The target is 50S ribosomal protein L5, a protein of the large ribosomal subunit that binds 5S ribosomal RNA; the sequence used here may be only one domain of it.

Target sequence: MNPMKEVLLDKVVVNMGCADDKQKLDKSVKFLGGIIDQKVKVVQTRKRNTFGMPKGKDTGVKVTLRGAAAKKFVKDALVAVENKLRQSQINGGNLSFGVKETIDLPGVKYDPDIGILGFDVCIALKRRGFRVKERSLKKSKIGKKHLISKEETIEWVKKNYGVEVLG

The binder is a small helical protein of 79 residues, and it began as this sequence.

Starting binder sequence: SEERREHRDYVLKQRLIILVHEFMRSLGIKGKMQILGNEMVDKMSLEDFIEYLLELARENLSRRNFERLRRRIYAKARQ

Predicted starting complex, target first:
Amino acid sequence: MNPMKEVLLDKVVVNMGCADDKQKLDKSVKFLGGIIDQKVKVVQTRKRNTFGMPKGKDTGVKVTLRGAAAKKFVKDALVAVENKLRQSQINGGNLSFGVKETIDLPGVKYDPDIGILGFDVCIALKRRGFRVKERSLKKSKIGKKHLISKEETIEWVKKNYGVEVLG
Amino acid sequence: SEERREHRDYVLKQRLIILVHEFMRSLGIKGKMQILGNEMVDKMSLEDFIEYLLELARENLSRRNFERLRRRIYAKARQ
């Protein structure tokens, strides 16, 4: 197998949607800050209804993990969903799933001040050699052979984490 | 596998801490049950942890409420 075509973990994005609930936002920041040794980002978007009038705001907390921290978090998050994914949760080069309760993560202990929260995990994959093409704006597009298929993504997660893919 | 069973037992122990905490709170009883449970959750089997929680709860409940809680704990553990 050509090592330059190997599928690798690129990043993991952890997201907690909080809508317009400031208490939930504060708890989510505290939760993620307590389990991830990295600064979390608070995101905020104002919503409008059909008539363009303000409806409220859509807040959340987000962190992007790479390297060893990402690998460890993927393992723990997959354990939290019992190492099972549905095919609908897997796209070419990307996997996404929700963890409904924070206590499902290995090592998380119940804290009444935080309560039980849910979060979303998005895993992005890449091919080795991807960076070779970044020398100018006029570089050729990444060819289809560098894109990661759904089938390759399924095989990657089965091989690296023993995940059962349903559906 | 043994790893899946250990994780399921850990999650169940955490759910039992939540159950006891909410039960006590519904009766207006303040306590450190969640803190004490968390200290021991990694140190005991599921069976031993259940008895630990019951022992802690017995000090804070009437006999009637203790039996209600005990019944709920064992019902939860069998799921």

The site on the target is a mixed surface. Helical residues K75, V79, A80, I103 and D104 lie beside loop residues E82, N83, E101, L105, P106, G107, V108, K109, Y110, P112 and I116. It therefore offers greasy patches, charges of both signs and exposed backbone. The binder met it mostly with its first helix. There, H7 packed on the target's V79 and P106, R15 formed salt bridges with E101 and D104, and I18 and H21 lay against Y110. The second helix added Q34 and N38 near K109 and Y110, and D42, in a loop, paired with K109.

Nothing here was measured in a laboratory: the structures, and the verdict on each mutation, all come from a structure prediction model's view of the interface. Each design changed the running best, meaning the best design so far, and replaced it only if the modelled interface improved.

The first design combined R4L/H7N, and the modelled interface improved, so both mutations were carried forward. Both positions are on helix 1. R4 had made only slight contact with the target's E82, whereas L4 packed on V79 and E82. N7 kept what H7 had done, packing on V79 and P106 while its side chain hydrogen-bonded to the backbone of D104. Elsewhere, the binder's E3 gained a salt bridge with K75 and R8 gained one with E82, while Y10 lost a hydrogen bond to the backbone of V108 and Q14 lost its packing on I103. Leucine plausibly suits V79 because both are greasy, but the two mutations came together and the gain cannot be divided between them.

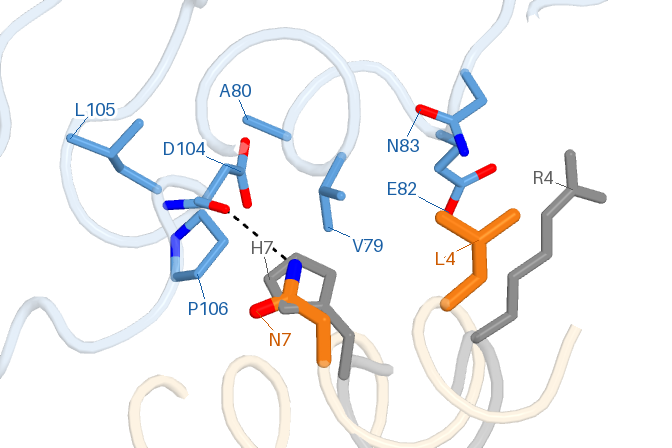
R4L/H7N beside the target's V79, E82, D104 and P106, with old side chains in gray, new ones in orange and the target's residues in blue. These views use one predicted model apiece and draw its polar contacts as dashes; only those that persist from model to model count as bonds in the text.

Next came Q14E, in the middle of helix 1, and the modelled interface deteriorated badly; the running best stood. Q14 had packed on the target's K109, and its side chain had hydrogen-bonded to the backbone of Y110. With E14 the model could not settle on a reliable placement, so there are no new contacts to read. The mutation swaps a neutral side chain for a negatively charged one of similar size, so the charge is the likely problem, even though K109 nearby is positive.

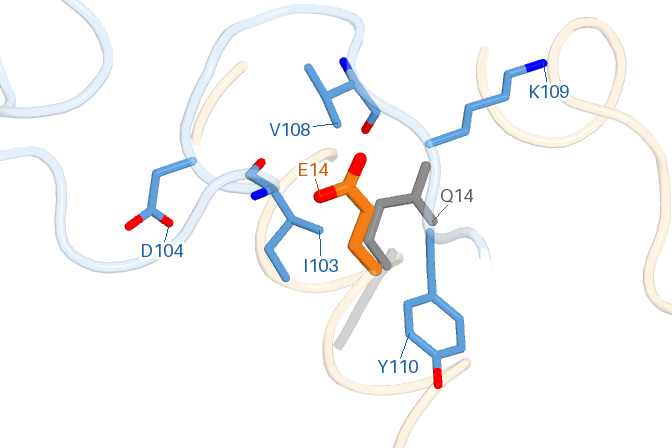
Q14E laid onto the earlier design's pose, near the target's I103, D104, K109 and Y110.

D42E, in the loop after helix 2, was tried next. The modelled interface deteriorated, and D42 was kept. D42 had formed a salt bridge with the target's K109. Glutamate carries the same charge on a longer side chain, so the extra length may have disturbed the pairing, but the model again gave no dependable placement, and the contacts cannot confirm this.

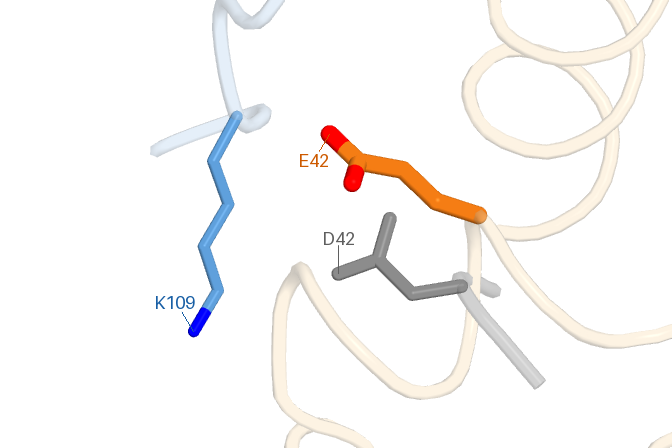
D42E near the target's K109.

V11I, on helix 1, made the modelled interface much worse and was dropped. V11 had packed on the target's D104. Isoleucine is just as greasy and only slightly larger, so a lack of spare room is one possible reading. Since the binder could not be placed with confidence, that remains a guess.

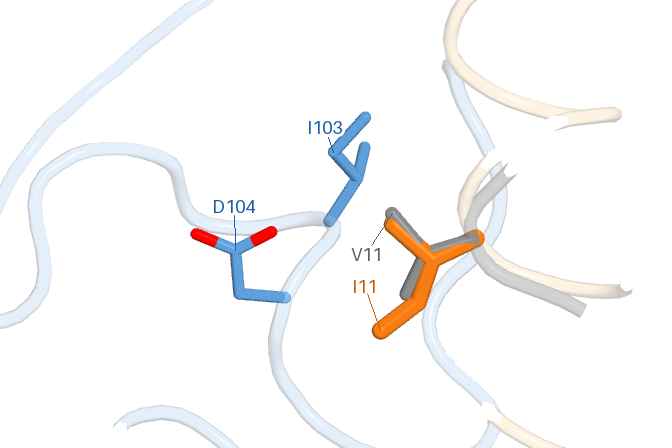
V11I near the target's I103 and D104.

With Y10R, also on helix 1, the modelled interface improved, and R10 joined the running best. Y10 had only packed on the target's G107. The side chain of R10 instead hydrogen-bonded to the backbone of I103, D104, L105 and V108, and it packed on P106. Q14 also regained its packing on I103. There was a price on helix 2: Q34 lost its hydrogen bond to the backbone of Y110 and its packing on P112, and N38 lost its side chain's hydrogen bond to the backbone of Y110. A likely reason for the net gain is that arginine's long, strongly polar side chain can serve several exposed backbone groups at once.

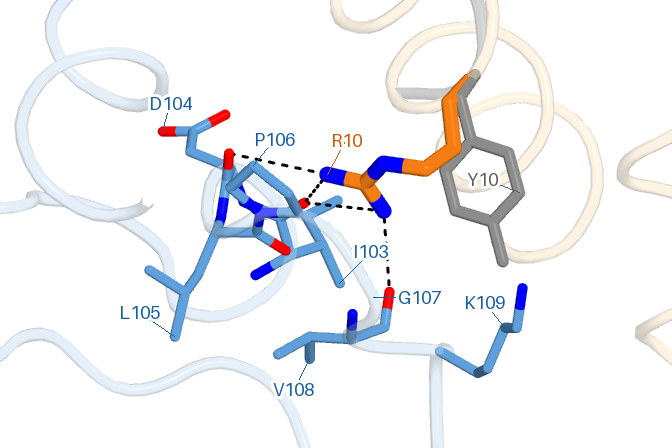
Y10R among the target's I103, D104, L105, P106, G107 and V108.

L4S returned to the start of helix 1, and the modelled interface deteriorated, leaving L4 in place. L4 had packed on the target's V79 and E82. S4 hydrogen-bonded to N83 instead, and the neighboring E3 lost its packing on V79, although N7 regained contact with P106. Serine is probably too short to cover the surface that leucine had covered.

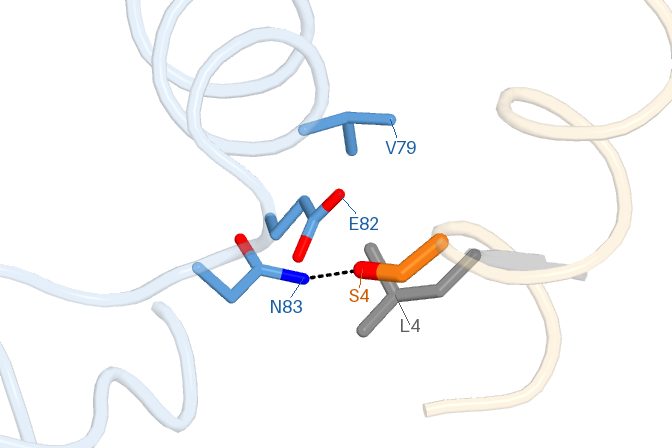
L4S near the target's V79, E82 and N83.

R10G then removed the side chain at position 10, and the modelled interface deteriorated sharply; R10 stayed. Its hydrogen bonds to the backbone of the target's I103, D104, L105 and V108 vanished, as did its packing on P106. G10 made no lasting contact, and renewed packing of N7 on P106 did not make up for it. The simplest inference is that glycine has no side chain with which to replace arginine's contacts.

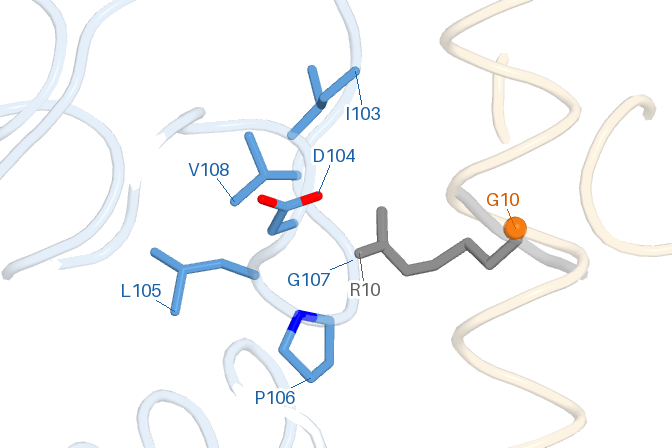
R10G among the target's I103, D104, L105, P106 and V108.

In N38G, on helix 2, the modelled interface neither improved nor deteriorated noticeably, and N38 was retained. At this stage N38 only packed on the target's K109, and G38 kept no more than a slight touch there. With so little contact at stake, the small effect is unsurprising.

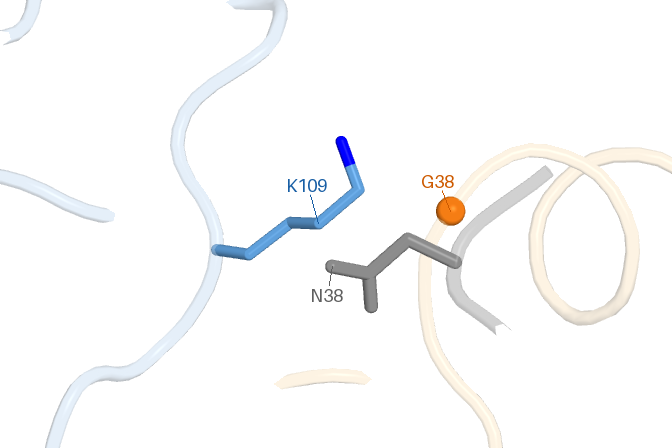
N38G beside the target's K109.

R15I, on helix 1, caused a large deterioration in the modelled interface and was not carried forward. R15 had formed salt bridges with the target's E101 and D104 and packed on I103. Isoleucine might still suit I103, but it has no charge to offer the two acids, which is the probable cause of the loss. The model found no trustworthy placement for this design, so its contacts cannot be compared.

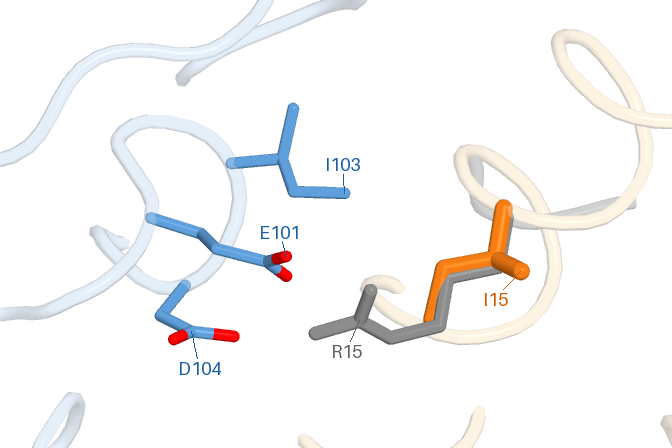
R15I laid onto the earlier design's pose, near the target's E101, I103 and D104.

E3L, near the start of helix 1, left the modelled interface about where it was, and E3 remained. E3 had paired with the target's K75 and packed on V79. L3 gave up the salt bridge but kept the packing, while N7 regained contact with P106. The lost charge pair may have been offset by leucine's better match to greasy V79.

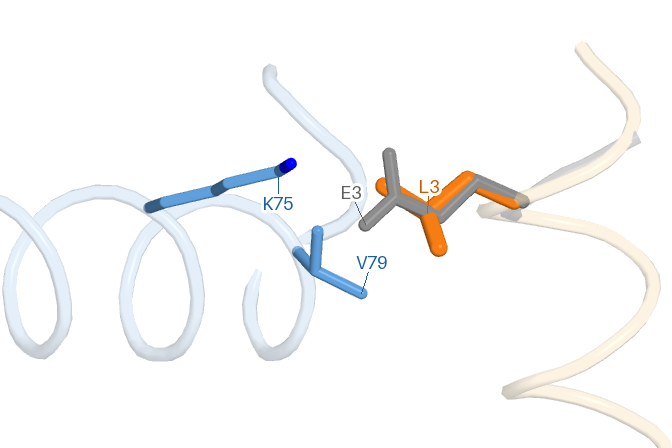
E3L beside the target's K75 and V79.

Q34Y, on helix 2, improved the modelled interface and became part of the running best. Since the arrival of R10, Q34 had made no lasting contact with the target. Y34 packed on Y110 and P112, and the backbone of the binder's N38 gained a hydrogen bond to K109. An aromatic ring is a natural partner for a tyrosine and a proline, which probably explains the gain.

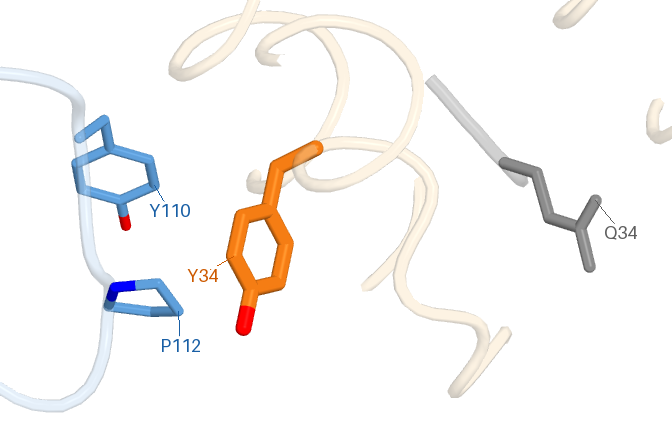
Q34Y beside the target's Y110 and P112, with the old binder laid onto the new pose.

L4R put the starting residue back at position 4, now in a changed background. The modelled interface held steady, and L4 was kept. R4 lost the packing on the target's V79 but stayed against E82, and its side chain hydrogen-bonded to the backbone of that residue. Its positive charge also sat close to K84, which is positive too. Contact with E82 may have balanced these drawbacks.

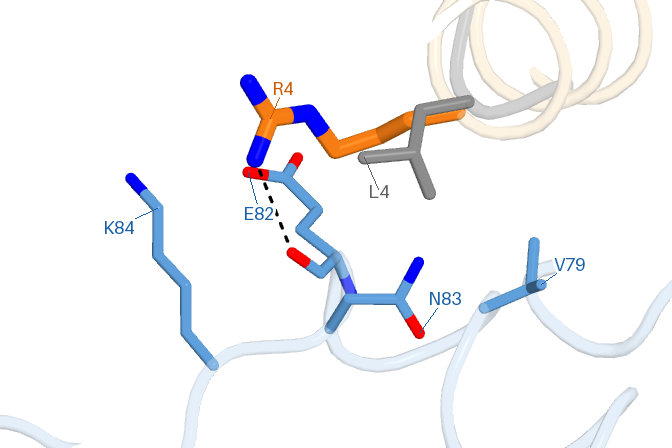
L4R near the target's V79, E82, N83 and K84.

Q14L revisited the middle of helix 1, and the modelled interface improved, so L14 entered the running best. Q14 had packed on the target's I103 and K109, with its side chain hydrogen-bonded to the backbone of Y110. L14 gave up that hydrogen bond but kept both packing contacts, and the binder's I17 gained packing on Y110. Leucine is a better match than glutamine for greasy I103, which may outweigh the lost hydrogen bond.

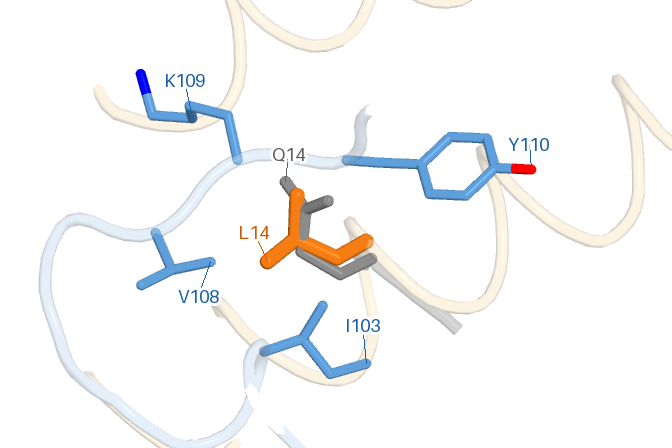
Q14L near the target's I103, K109 and Y110.

D42E was tried again in this newer background. This time the modelled interface was essentially unchanged, and D42 stayed. E42 made no lasting contact, so the salt bridge with the target's K109 was gone, and the backbone of N38 lost its hydrogen bond to K109 as well. Why these losses cost so little is not clear from the contacts; stronger packing elsewhere may have made the binder more tolerant.

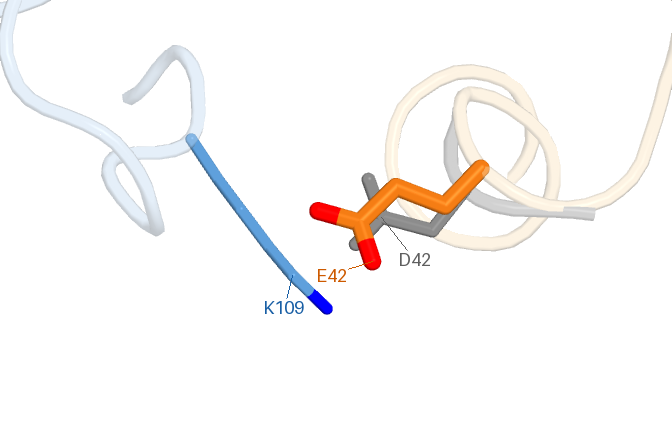
D42E near the target's K109 in the later background.

L4M swapped one greasy side chain for another, and the modelled interface stayed level, so L4 was not replaced. M4 packed on the target's V79 and E82, as L4 had, and also reached N83. The two residues are alike in size and character, which fits the lack of a difference.

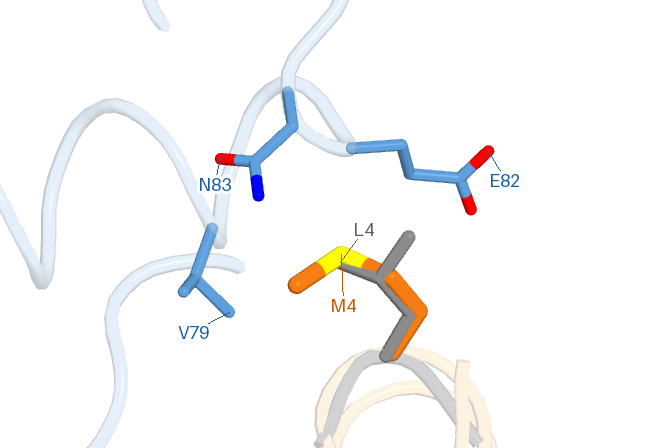
L4M near the target's V79, E82 and N83.

N38V, on helix 2, made the modelled interface worse, and N38 was kept. By now N38 did more than it had when glycine was tried: it packed on the target's K109, its backbone hydrogen-bonded to K109, and its side chain hydrogen-bonded to the backbone of Y110. V38 kept only the packing. L14 also lost its packing on K109, and D42 lost its salt bridge there. Valine's side chain cannot form hydrogen bonds, a plausible source of at least part of the loss.

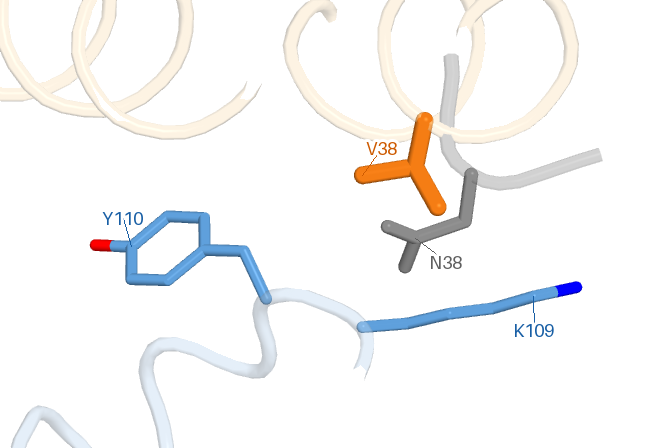
N38V near the target's K109 and Y110.

The best design overall was therefore the starting binder with R4L/H7N/Y10R/Q14L/Q34Y, and its modelled interface was far better than the one it began with.

Final binder sequence: SEELRENRDRVLKLRLIILVHEFMRSLGIKGKMYILGNEMVDKMSLEDFIEYLLELARENLSRRNFERLRRRIYAKARQ

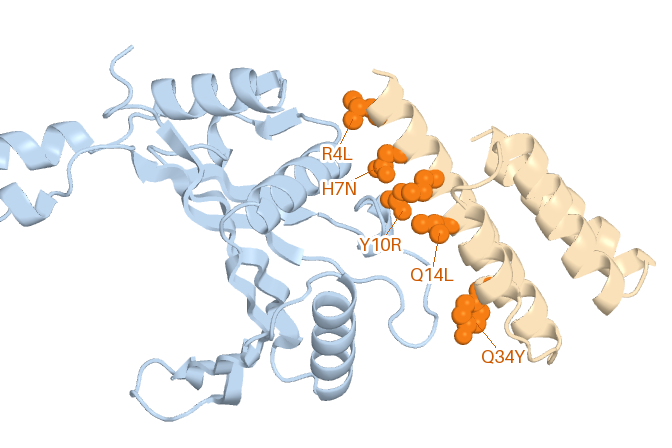
The whole final complex, with the target in pale blue, the binder in pale orange and the side chains that differ from the start as orange spheres.

What this target wants, as far as the predictions show, is a first helix that mixes polar reach with greasy contact. Position 10 carries much of the interface: the predictions favor a long, polar arginine that can engage the exposed backbone from I103 to V108, and they strongly disfavor glycine. Position 15 favors arginine, facing E101 and D104; isoleucine fared badly, though no other charged residue was tried. Position 14 favors an uncharged side chain that packs on I103 and K109, with leucine ahead of glutamine and glutamate to be avoided. V11 is best left alone, since even isoleucine was predicted to be costly.

Around Y110 and P112, the predictions favor an aromatic side chain at position 34, alongside I18 and H21, which were never varied. Position 38 favors asparagine once it hydrogen-bonds near K109 and Y110; valine was worse there, while glycine was tolerated in an earlier background where those bonds were absent.

The edge near V79 and E82 is more forgiving. Position 4 accepts leucine, methionine or arginine but not short serine, and position 3 accepts glutamate or leucine. Asparagine at position 7 keeps useful contacts, but its own effect was never separated from that of R4L. Aspartate at position 42 is the safer choice opposite K109, although glutamate's cost depended on the background. Overall, the predictions advise against putting a negative charge at position 14, stripping away the arginines at 10 and 15, or trading a side chain that reaches the target for one that cannot.